Antibody substitutions against a bacterial thioredoxin-like protein

The target is a bacterial protein containing a thioredoxin-like fold, and the sequence shown may be one domain of it.

Target sequence: MDPSARKEYEKALLVEYRRYLGEVLAEEEGQALSIKILGPGCQRCESLSSNVRSALAELGLTADVEHVRDVASIAEYGVLGTPALIINGKPRSVGKVLTKEQVKRLLSEPPQG

Starting binder, an antibody Fv: VH: QVQLVQSGAEVKKPGSSVKVSCKASGGSISNSAVSWVRQAPGQGLEWMGWILPAYSATNYAQKFQGRVIITADESSNTAYMELNSLKSEDTAVYYCAKGPEDPDPDFDFALLLILDIWGQGTMVTVSS VL: DIVLTQTPLSLPVSLGDQASISCRSSQSLEYFDGTQLLHWYLQKPGQSPKLLIYKASNRASGVPDRFSGSGSGTDFTLKISRVEAEDLGVYFCSQALSTKSITFGAGTKLELK

Computed backbone of the complex, before any changes:
Amino acid sequence: MDPSARKEYEKALLVEYRRYLGEVLAEEEGQALSIKILGPGCQRCESLSSNVRSALAELGLTADVEHVRDVASIAEYGVLGTPALIINGKPRSVGKVLTKEQVKRLLSEPPQG
Amino acid sequence: QVQLVQSGAEVKKPGSSVKVSCKASGGSISNSAVSWVRQAPGQGLEWMGWILPAYSATNYAQKFQGRVIITADESSNTAYMELNSLKSEDTAVYYCAKGPEDPDPDFDFALLLILDIWGQGTMVTVSS
Amino acid sequence: DIVLTQTPLSLPVSLGDQASISCRSSQSLEYFDGTQLLHWYLQKPGQSPKLLIYKASNRASGVPDRFSGSGSGTDFTLKISRVEAEDLGVYFCSQALSTKSITFGAGTKLELK
């Protein structure tokens, strides 16, 4: 094989691989479930985080899970207590540690408008 | 009984800064919020900001953003408010106010931001 | 910012009268769990403000039962069933629904006729 032709072939494979990864990431990103756990990193906030992650695993769901600990950032969400659970921008729980089963019910319900 | 004792009255020139102290006794500032509220002569109450001392976390009213600094020293059980670039319209009585103690590490802002105990106020006069 | 409008701004009374003070909010002060985040303070002449009523209807410690608070959403009322001389002063409503922008009403001066 001509050395110049092999180099061009390898470039083409890298382009196709990057295209494939971009398509997979775009598809997952377009369907990503957004979950925010608001709290200063206390034991109750960690328990809620654990229950959320367990619920996602049992349902086979992929989600962007973020734990927001900065107090000023928490205040921007308009919640008045922690731990708070925000699913797709909507507060679903405030001041409570939902059980894994309670979180599974919330994630299994149709979106409410 | 929880009490808040503030530093004494001050007379300041425009463009200067003032730092008012607020010492708590009979209770701790560490598990509560401390707010600063001012009252111009003959006027109503104006909230300036709050601090959660345990986290050194602050939030300021937009009007004072960039001019006010609220701090706390847990070891001396004292909160501070510093207001910079003073103007004549900053002439007011400055109050500290403390919310209820909440030892729960979770935040309950509906509880914490109730202005339960007030200091005696500190008159700050800004004049040339 | 949430604007609180108090009426009246001045309330002349005789001792023994019933007094009623209104606070109207530009936005609902009802939180996710039904809590009404409206508080009332009394500032007697020459004194610091003092908490009277928190969360719309709860009397603070040491506040006589002749004081009562009511209301929800955008409309709140403070009532004094029988005005005493020690009740004279300026009454402020305050909202804490916005943790970034605590606001007060302009005050209602309760004074003798």
């Amino acid at each position: 094989m001509d050395p110049s032709a092999r180099k061009e072939y390898e470039k083409a494979l890298l382009v196709e691989y990057r295209r494939y990864l971009g398509e997979v990431l775009a598809e997952e990103e377009g369907q990503a479930l957004s979950i925010k756990i608001l709290g200063p990193g206390c034991q109750r906030c960690e328990s809620l985080s654990s229950n959320v992650r367990s619920a996602l695993a049992e349902l086979g769901l992929t989600a962007d899970v973020e734990h927001v600990r900065d107090v000023a950032s928490i205040a921007e969400y308009g919640v008045l207590g922690t731990p708070a659970l925000i699913i797709n921008g909507k507060p679903r729980s405030v001041g409570k540690v939902l059980t894994k089963e309670q979180v599974k019910r919330l994630l299994s319900e149709p979106p409410q408008g | 009984q929880v009490q808040l004792v503030q530093s004494g009255a001050e007379v300041k020139k425009p463009g200067s800064s003032v730092k008012v102290s607020c010492k708590a006794s009979g209770g701790s500032i560490s598990n509560s919020a401390v707010s600063w509220v001012r009252q111009a002569p003959g006027q109503g109450l104006e909230w300036m900001g709050w601090i959660l001392p345990a986290y050194s976390a602050t939030n300021y009213a937009q009007k004072f953003q960039g001019r006010v600094i609220i701090t706390a020293d847990e070891s001396s059980n004292t909160a501070y408010m510093e207001l910079n670039s003073l103007k004549s319209e900053d002439t007011a009585v400055y109050y500290c106010a403390k919310g209820p103690e909440d030892p729960d590490p979770d935040f309950d802002f509906a509880l914490l931001l109730i202005l339960d105990i007030w200091g005696q106020g500190t008159m700050v006069t800004v004049s040339s | 910012d949430i604007v609180l409008t108090q009426t009246p701004l001045s309330l002349p009374v005789s001792l023994g009268d019933q007094a009623s003070i209104s606070c109207r909010s530009s936005q609902s002060l009802e939180y996710f769990d039904g809590t009404q985040l409206l508080h009332w303070y009394l500032q007697k002449p020459g004194q610091s403000p003092k908490l009277l009523i928190y969360k719309a209807s709860n009397r603070a410690s040491g506040v006589p039962d002749r004081f009562s608070g009511s209301g929800s959403g955008t409309d709140f009322t403070l009532k004094i069933s029988r005005v005493e001389a020690e009740d004279l002063g300026v009454y402020f409503c305050s909202q804490a629904l916005s943790t970034k922008s605590i606001t007060f009403g302009a005050g209602t001066k309760l004074e003798l006729k």

The site on the target spans loops (P40, C42 and G78 through P83), helices (R44, V71, A72, A75, E76) and strand residues (P91, R92, V94). Binder residues are marked VH or VL and numbered sequentially along each chain. All structures and changes in binding described here are computed, not measured. Each candidate is made from, and compared with, the best design so far, called the baseline.

1. Say we engineer VH Y55V and VH F107R into the binder. VH Y55 grazes target P40, while VH F107, in CDR-H3, rests against target P40, V71 and T82 and hydrogen-bonds to T82 through its backbone. Gain, loss, or no real change in predicted binding? Result: A predicted loss, and the baseline stays. No reliable pose emerges. A charged arginine may suit this largely nonpolar patch poorly, but either substitution could be responsible.

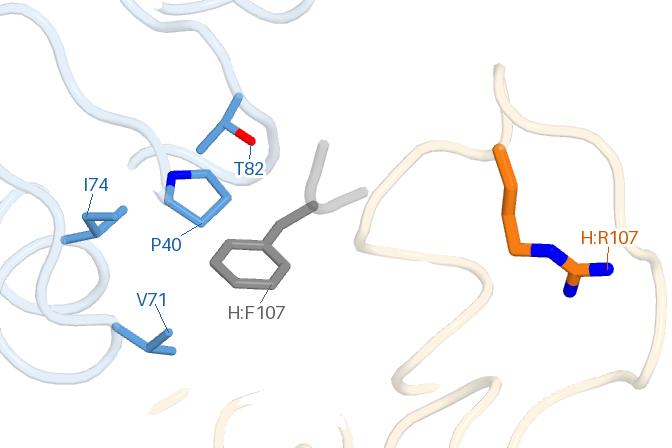
VH F107R laid onto the earlier pose, with the old side chain gray, the new one orange and target P40, V71, I74 and T82 blue. The close-ups each come from a single predicted structure, whose polar contacts are dashed; the text goes by what most predictions agree on, which may be fewer bonds.

2. If the binder carried VH F107Y, at that same patch, and VL S101Y, where serine has no lasting target contact, would predicted binding get stronger? Result: No, it is predicted to weaken, and neither is kept. The candidate cannot be placed with confidence. Tyrosine's hydroxyl might crowd the patch, though its effect cannot be separated from the VL change.

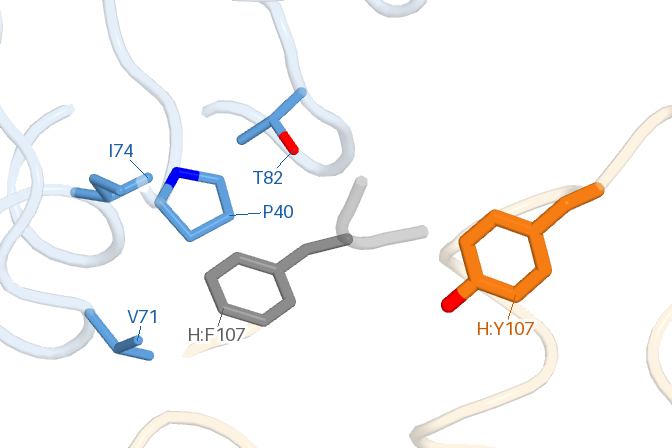
VH F107Y superimposed on the earlier pose beside target P40, V71, I74 and T82.

3. Should VH F107I alone, replacing the ring against target P40, V71 and T82, be expected to bind worse than the baseline? Result: No, it is predicted to bind far better and becomes the baseline. Isoleucine no longer packs against T82 but keeps the hydrogen bonds to it and the contacts with P40 and V71. VH F109 also reaches target A75. A compact, branched hydrophobic side chain probably fits here more easily than a ring.

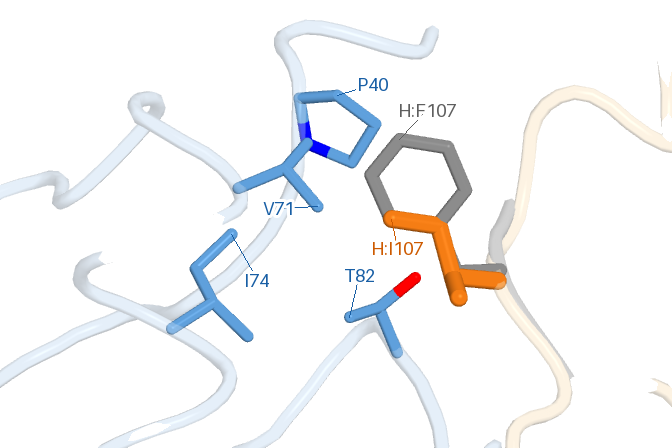
VH F107I with target P40, V71, I74 and T82.

4. Say we introduce VH A33V in CDR-H1 and VH L111K in CDR-H3, where neither original residue steadily touches the target. Gain, loss, or no real change? Result: A predicted gain, and both are carried forward. Neither new residue makes steady contact either. Elsewhere, VH A110 meets target L80, and VL T99 meets target A75 and forms a backbone hydrogen bond with G78, while VH D106 leaves target T82 and VH F109 leaves A75. The benefit may come indirectly through loop shape, and neither substitution can be credited alone.

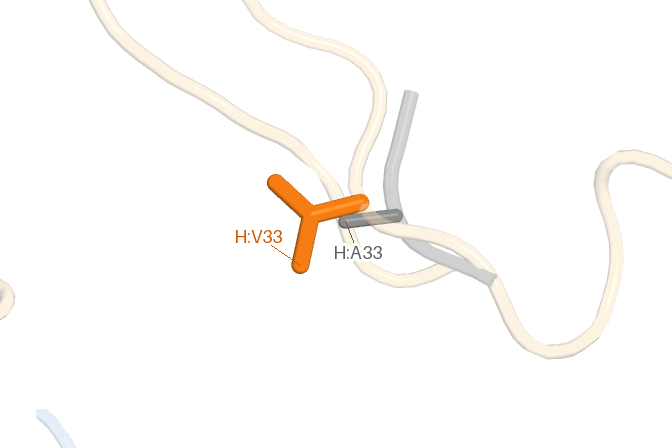
VH A33V, with no target residue near enough to draw.

5. VH F109 lies against target L80, and their backbones are hydrogen-bonded. If the binder carried VH F109V, would binding be expected to strengthen? Result: No, it is predicted to weaken greatly, so phenylalanine stays. There is no dependable pose to inspect. Valine may be too small to support this part of CDR-H3 against the target loop.

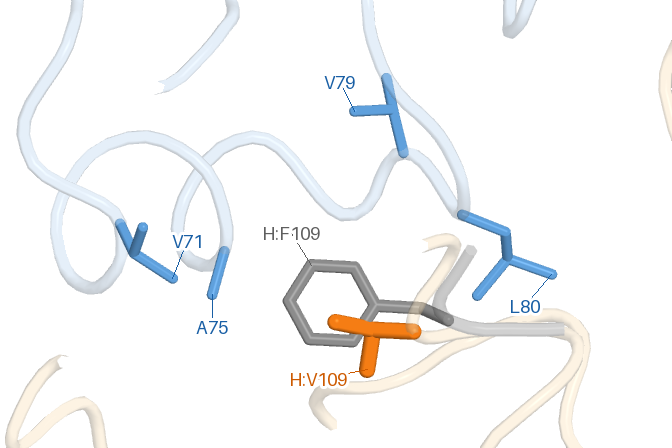
VH F109V laid onto the earlier pose near target V71, A75, V79 and L80.

6. VH D106 sits against target R44 and forms a salt bridge with it. Should the VH D106F candidate bind worse than the baseline? Result: Yes, far worse in the prediction, and it is dropped. Phenylalanine touches target C42 and R44, but the salt bridge disappears, as does a hydrogen bond from VH N59 to target E76. Nonpolar contact apparently cannot replace the charge pairing.

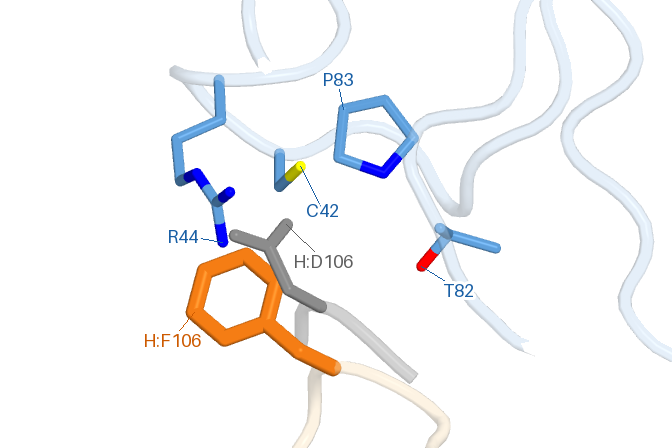
VH D106F with target C42, R44, T82 and P83.

7. Say we put VL Y31R and VL L37I into CDR-L1. Both original residues touch target L80, and the tyrosine also hydrogen-bonds to its backbone and contacts target V94. Gain, loss, or no real change? Result: A large predicted loss, leaving the baseline unchanged. Both new residues still touch L80, but arginine lacks the hydrogen bond and the V94 contact. VH N59 also loses target E76, and VL T99 stops packing against target A75. Removing the ring from a hydrophobic surface is a plausible cause, though VL L37I may contribute.

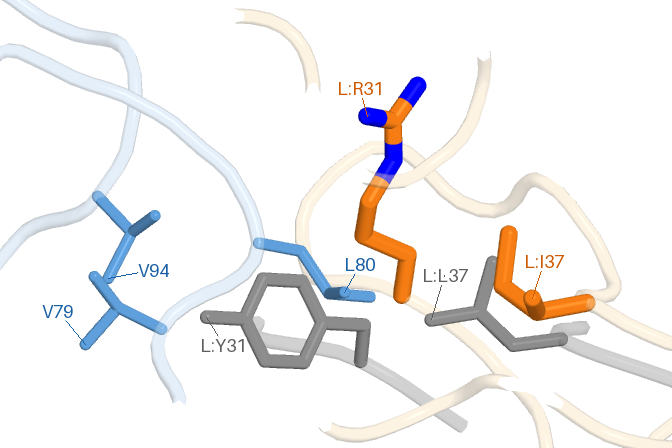
VL Y31R and VL L37I with target V79, L80 and V94.

8. If the binder carried VH F109P, replacing the phenylalanine that contacts target L80 and pairs with its backbone, would binding get stronger? Result: No, predicted binding falls sharply, and the candidate is set aside. No trustworthy pose is found. Proline lacks both an aromatic ring and a backbone amide hydrogen, so it could disrupt packing and backbone pairing together.

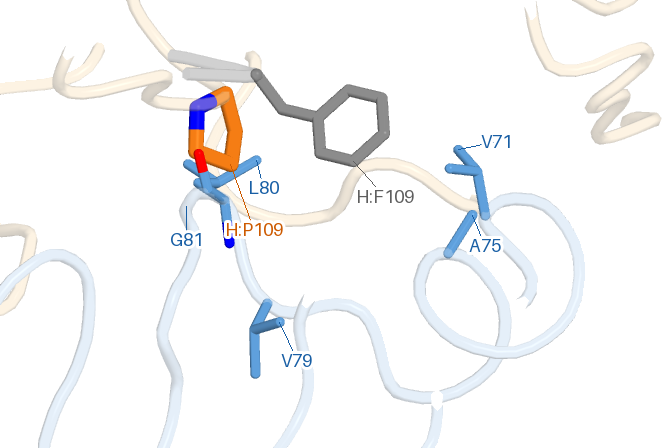
VH F109P overlaid on the earlier pose near target V71, A75, V79, L80 and G81.

9. VL T99, in CDR-L3, nestles against target A75 and G78 and hydrogen-bonds to their backbones. Should VL T99W bind worse than the baseline? Result: Yes, it is predicted to be much worse, so threonine stays. Tryptophan spreads over target A75, E76, G78 and L80 without those hydrogen bonds. VH W50 loses A75, and VH N59 and VL K100 lose their hydrogen bonds to E76. The bulky ring probably displaces a close-fitting polar network.

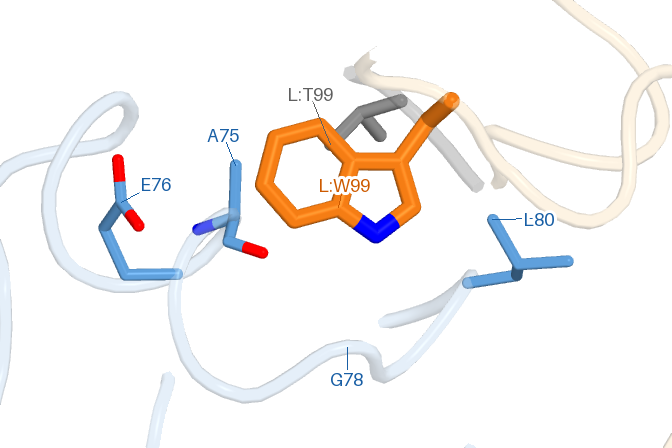
VL T99W with target A75, E76, G78 and L80, the old binder laid onto the new pose.

10. Say we pair VL Y31R with VL S98G. The tyrosine engages target L80 and V94, while the serine only brushes target G78 and L80. Gain, loss, or no real change? Result: A large predicted loss, and neither is kept. Arginine retains the L80 contact and hydrogen bond but misses V94, and glycine makes no steady contact. VH Y55, P105 and D106 gain contacts with target P40, C42 and T82, respectively. Meanwhile VH N59 loses target E76, VH A110 loses L80, and VL T99 loses its backbone bond to G78. Both VL Y31R candidates give up V94, suggesting that the ring matters, although neither tests it alone.

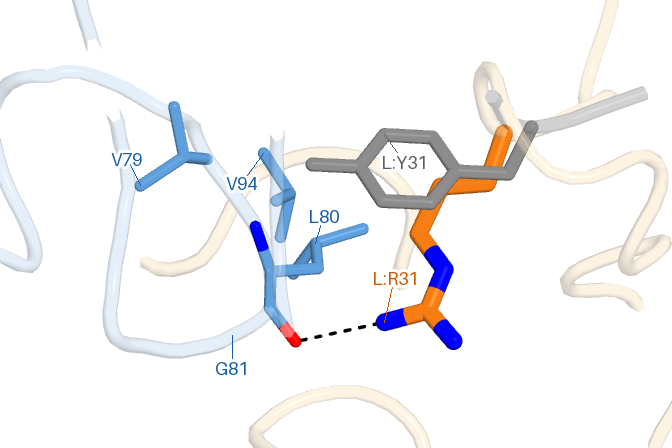
VL Y31R with target V79, L80, G81 and V94.

11. VH N59, in CDR-H2, hydrogen-bonds to target E76, and VH D108 skims target L80. If the binder carried VH N59R and VH D108G, would binding strengthen? Result: No, it is predicted to become far weaker, and the baseline holds. Without a reliable pose, contacts cannot explain why. Arginine may be too long despite its complementary charge, or glycine may loosen CDR-H3.

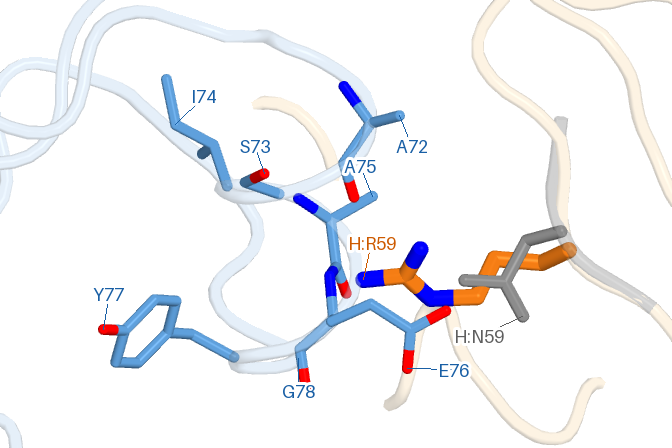
VH N59R laid onto the earlier pose beside target A72 through G78.

12. VL L97 makes only glancing contact with target G78 and L80. Should VL L97F be expected to bind worse than the baseline? Result: No, it is predicted to bind better and becomes the baseline. Phenylalanine touches the same residues just as lightly, so the contacts do not explain the gain. The ring might steady neighbouring binder loops.

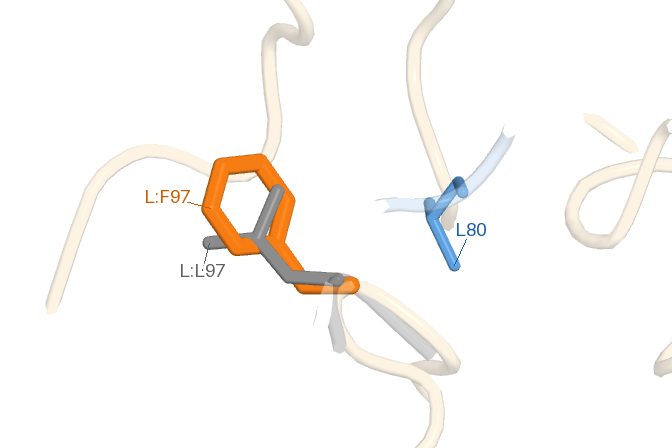
VL L97F with target L80.

13. Say we make VH I107F, restoring the ring where isoleucine contacts target P40 and V71 and hydrogen-bonds to T82. Gain, loss, or no real change? Result: A predicted loss, so isoleucine stays. Phenylalanine keeps those local interactions, but VH A110 loses its packing and backbone bond with target L80, and VH N59 loses target E76. The larger side chain seems to shift the surrounding interface, consistent with candidate 3.

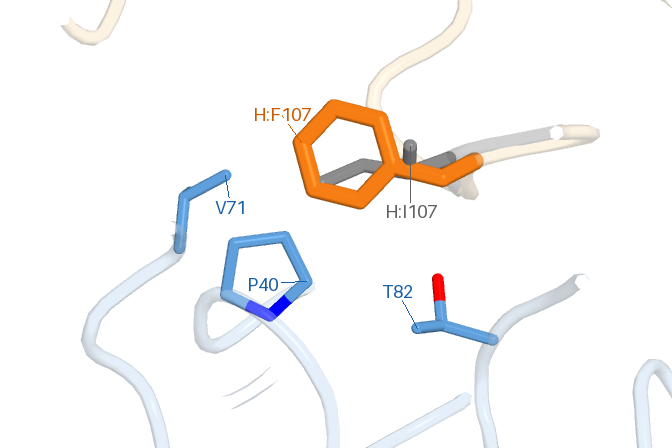
VH I107F with target P40, V71 and T82.

14. VH F109 holds target L80, and VL F32 covers target P91, R92 and V94. If the binder carried VH F109I and VL F32S, would binding get stronger? Result: No, computed binding is much weaker, and both are discarded. The candidate has no convincing pose. Losing either aromatic ring could remove important packing, and their shares cannot be separated.

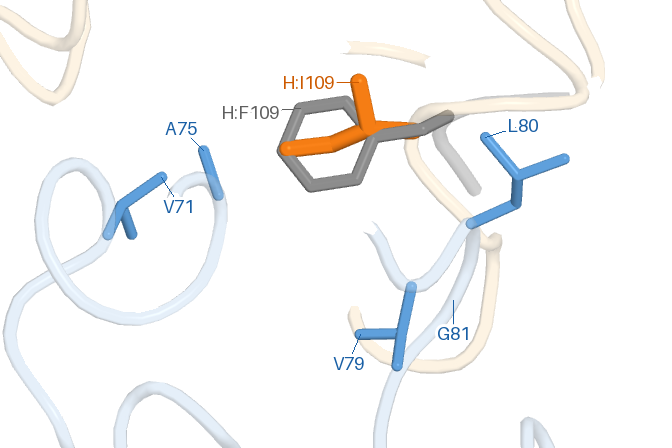
VH F109I superimposed on the earlier pose near target V71, A75, V79, L80 and G81.

15. Should a candidate with VH N59Q and VH F109W, changing the partners of target E76 and L80 respectively, bind worse than the baseline? Result: No, it is predicted to bind about the same, and the baseline is retained. Glutamine keeps the E76 hydrogen bond and touches target A75. Tryptophan preserves the L80 interactions and reaches target V71, I74 and A75, while VL K100 gains a salt bridge with E76. Conserving an amide and an aromatic ring probably makes the pair tolerable, but the added contacts bring no clear benefit.

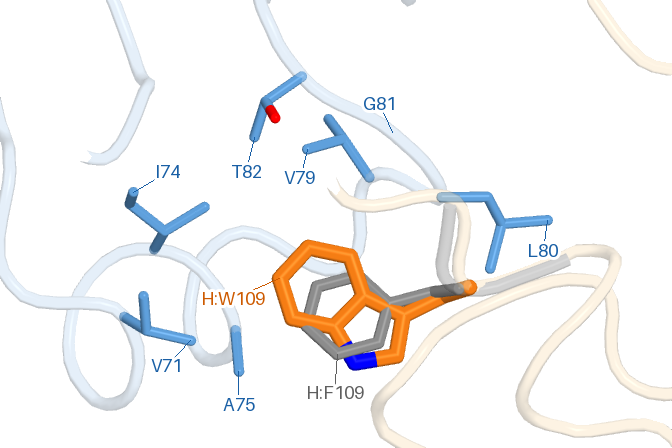
VH F109W with target V71, I74, A75 and V79 through T82.

16. Say we engineer VH D108N, removing the charge from a residue that only grazes target L80. Gain, loss, or no real change? Result: No real change is predicted, and aspartate stays. Asparagine grazes L80 too, and VL K100 gains a salt bridge with target E76. The charge at VH 108 appears to matter little.

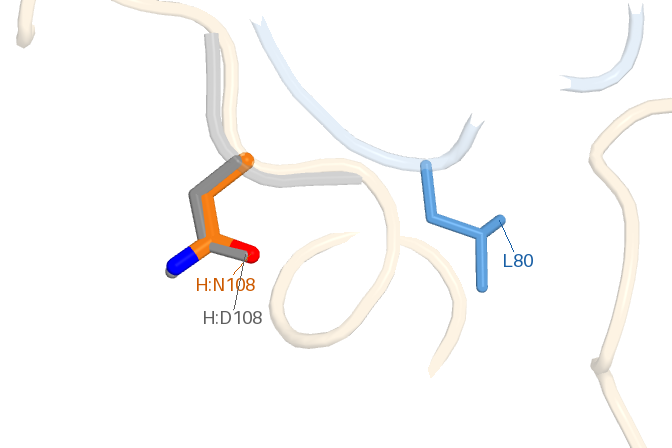
VH D108N with target L80.

The best design overall carries VH A33V, VH F107I, VH L111K and VL L97F. It is predicted to bind far better than the starting binder, with a confidently modelled interface.

Final sequence: VH: QVQLVQSGAEVKKPGSSVKVSCKASGGSISNSVVSWVRQAPGQGLEWMGWILPAYSATNYAQKFQGRVIITADESSNTAYMELNSLKSEDTAVYYCAKGPEDPDPDIDFAKLLILDIWGQGTMVTVSS VL: DIVLTQTPLSLPVSLGDQASISCRSSQSLEYFDGTQLLHWYLQKPGQSPKLLIYKASNRASGVPDRFSGSGSGTDFTLKISRVEAEDLGVYFCSQAFSTKSITFGAGTKLELK

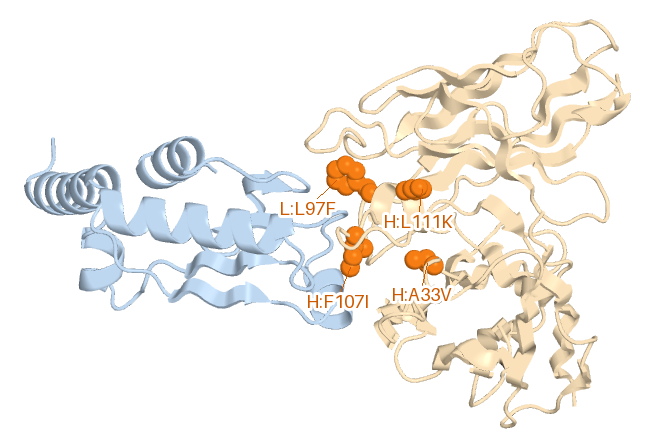
The whole final complex, with the target pale blue, the binder pale orange and side chains that differ from the start as orange spheres.

For this target, the predictions favor a CDR-H3 that pairs backbone to backbone with the target loop, VH 107 with T82 and VH 109 and 110 with L80. They prefer compact, hydrophobic isoleucine at VH 107 against target P40 and V71, an aromatic ring at VH 109, and an acidic VH 106 facing target R44. On the light chain, they favor a small polar VL 99 beside target A75 and G78. They also appear to favor aromatic VL 31 over target L80 and V94 and aromatic VL 32 over target P91, R92 and V94, though that evidence comes from paired substitutions. An amide at VH 59 seems to suit target E76, since that hydrogen bond vanishes in several poorer candidates.

Positions with little direct contact can also help, as VL L97F and the pair VH A33V and L111K suggest. The predictions argue against larger side chains at VH 107, valine or proline at VH 109, bulk at VL 99, and trading the R44 salt bridge or backbone hydrogen bonds for extra nonpolar contact.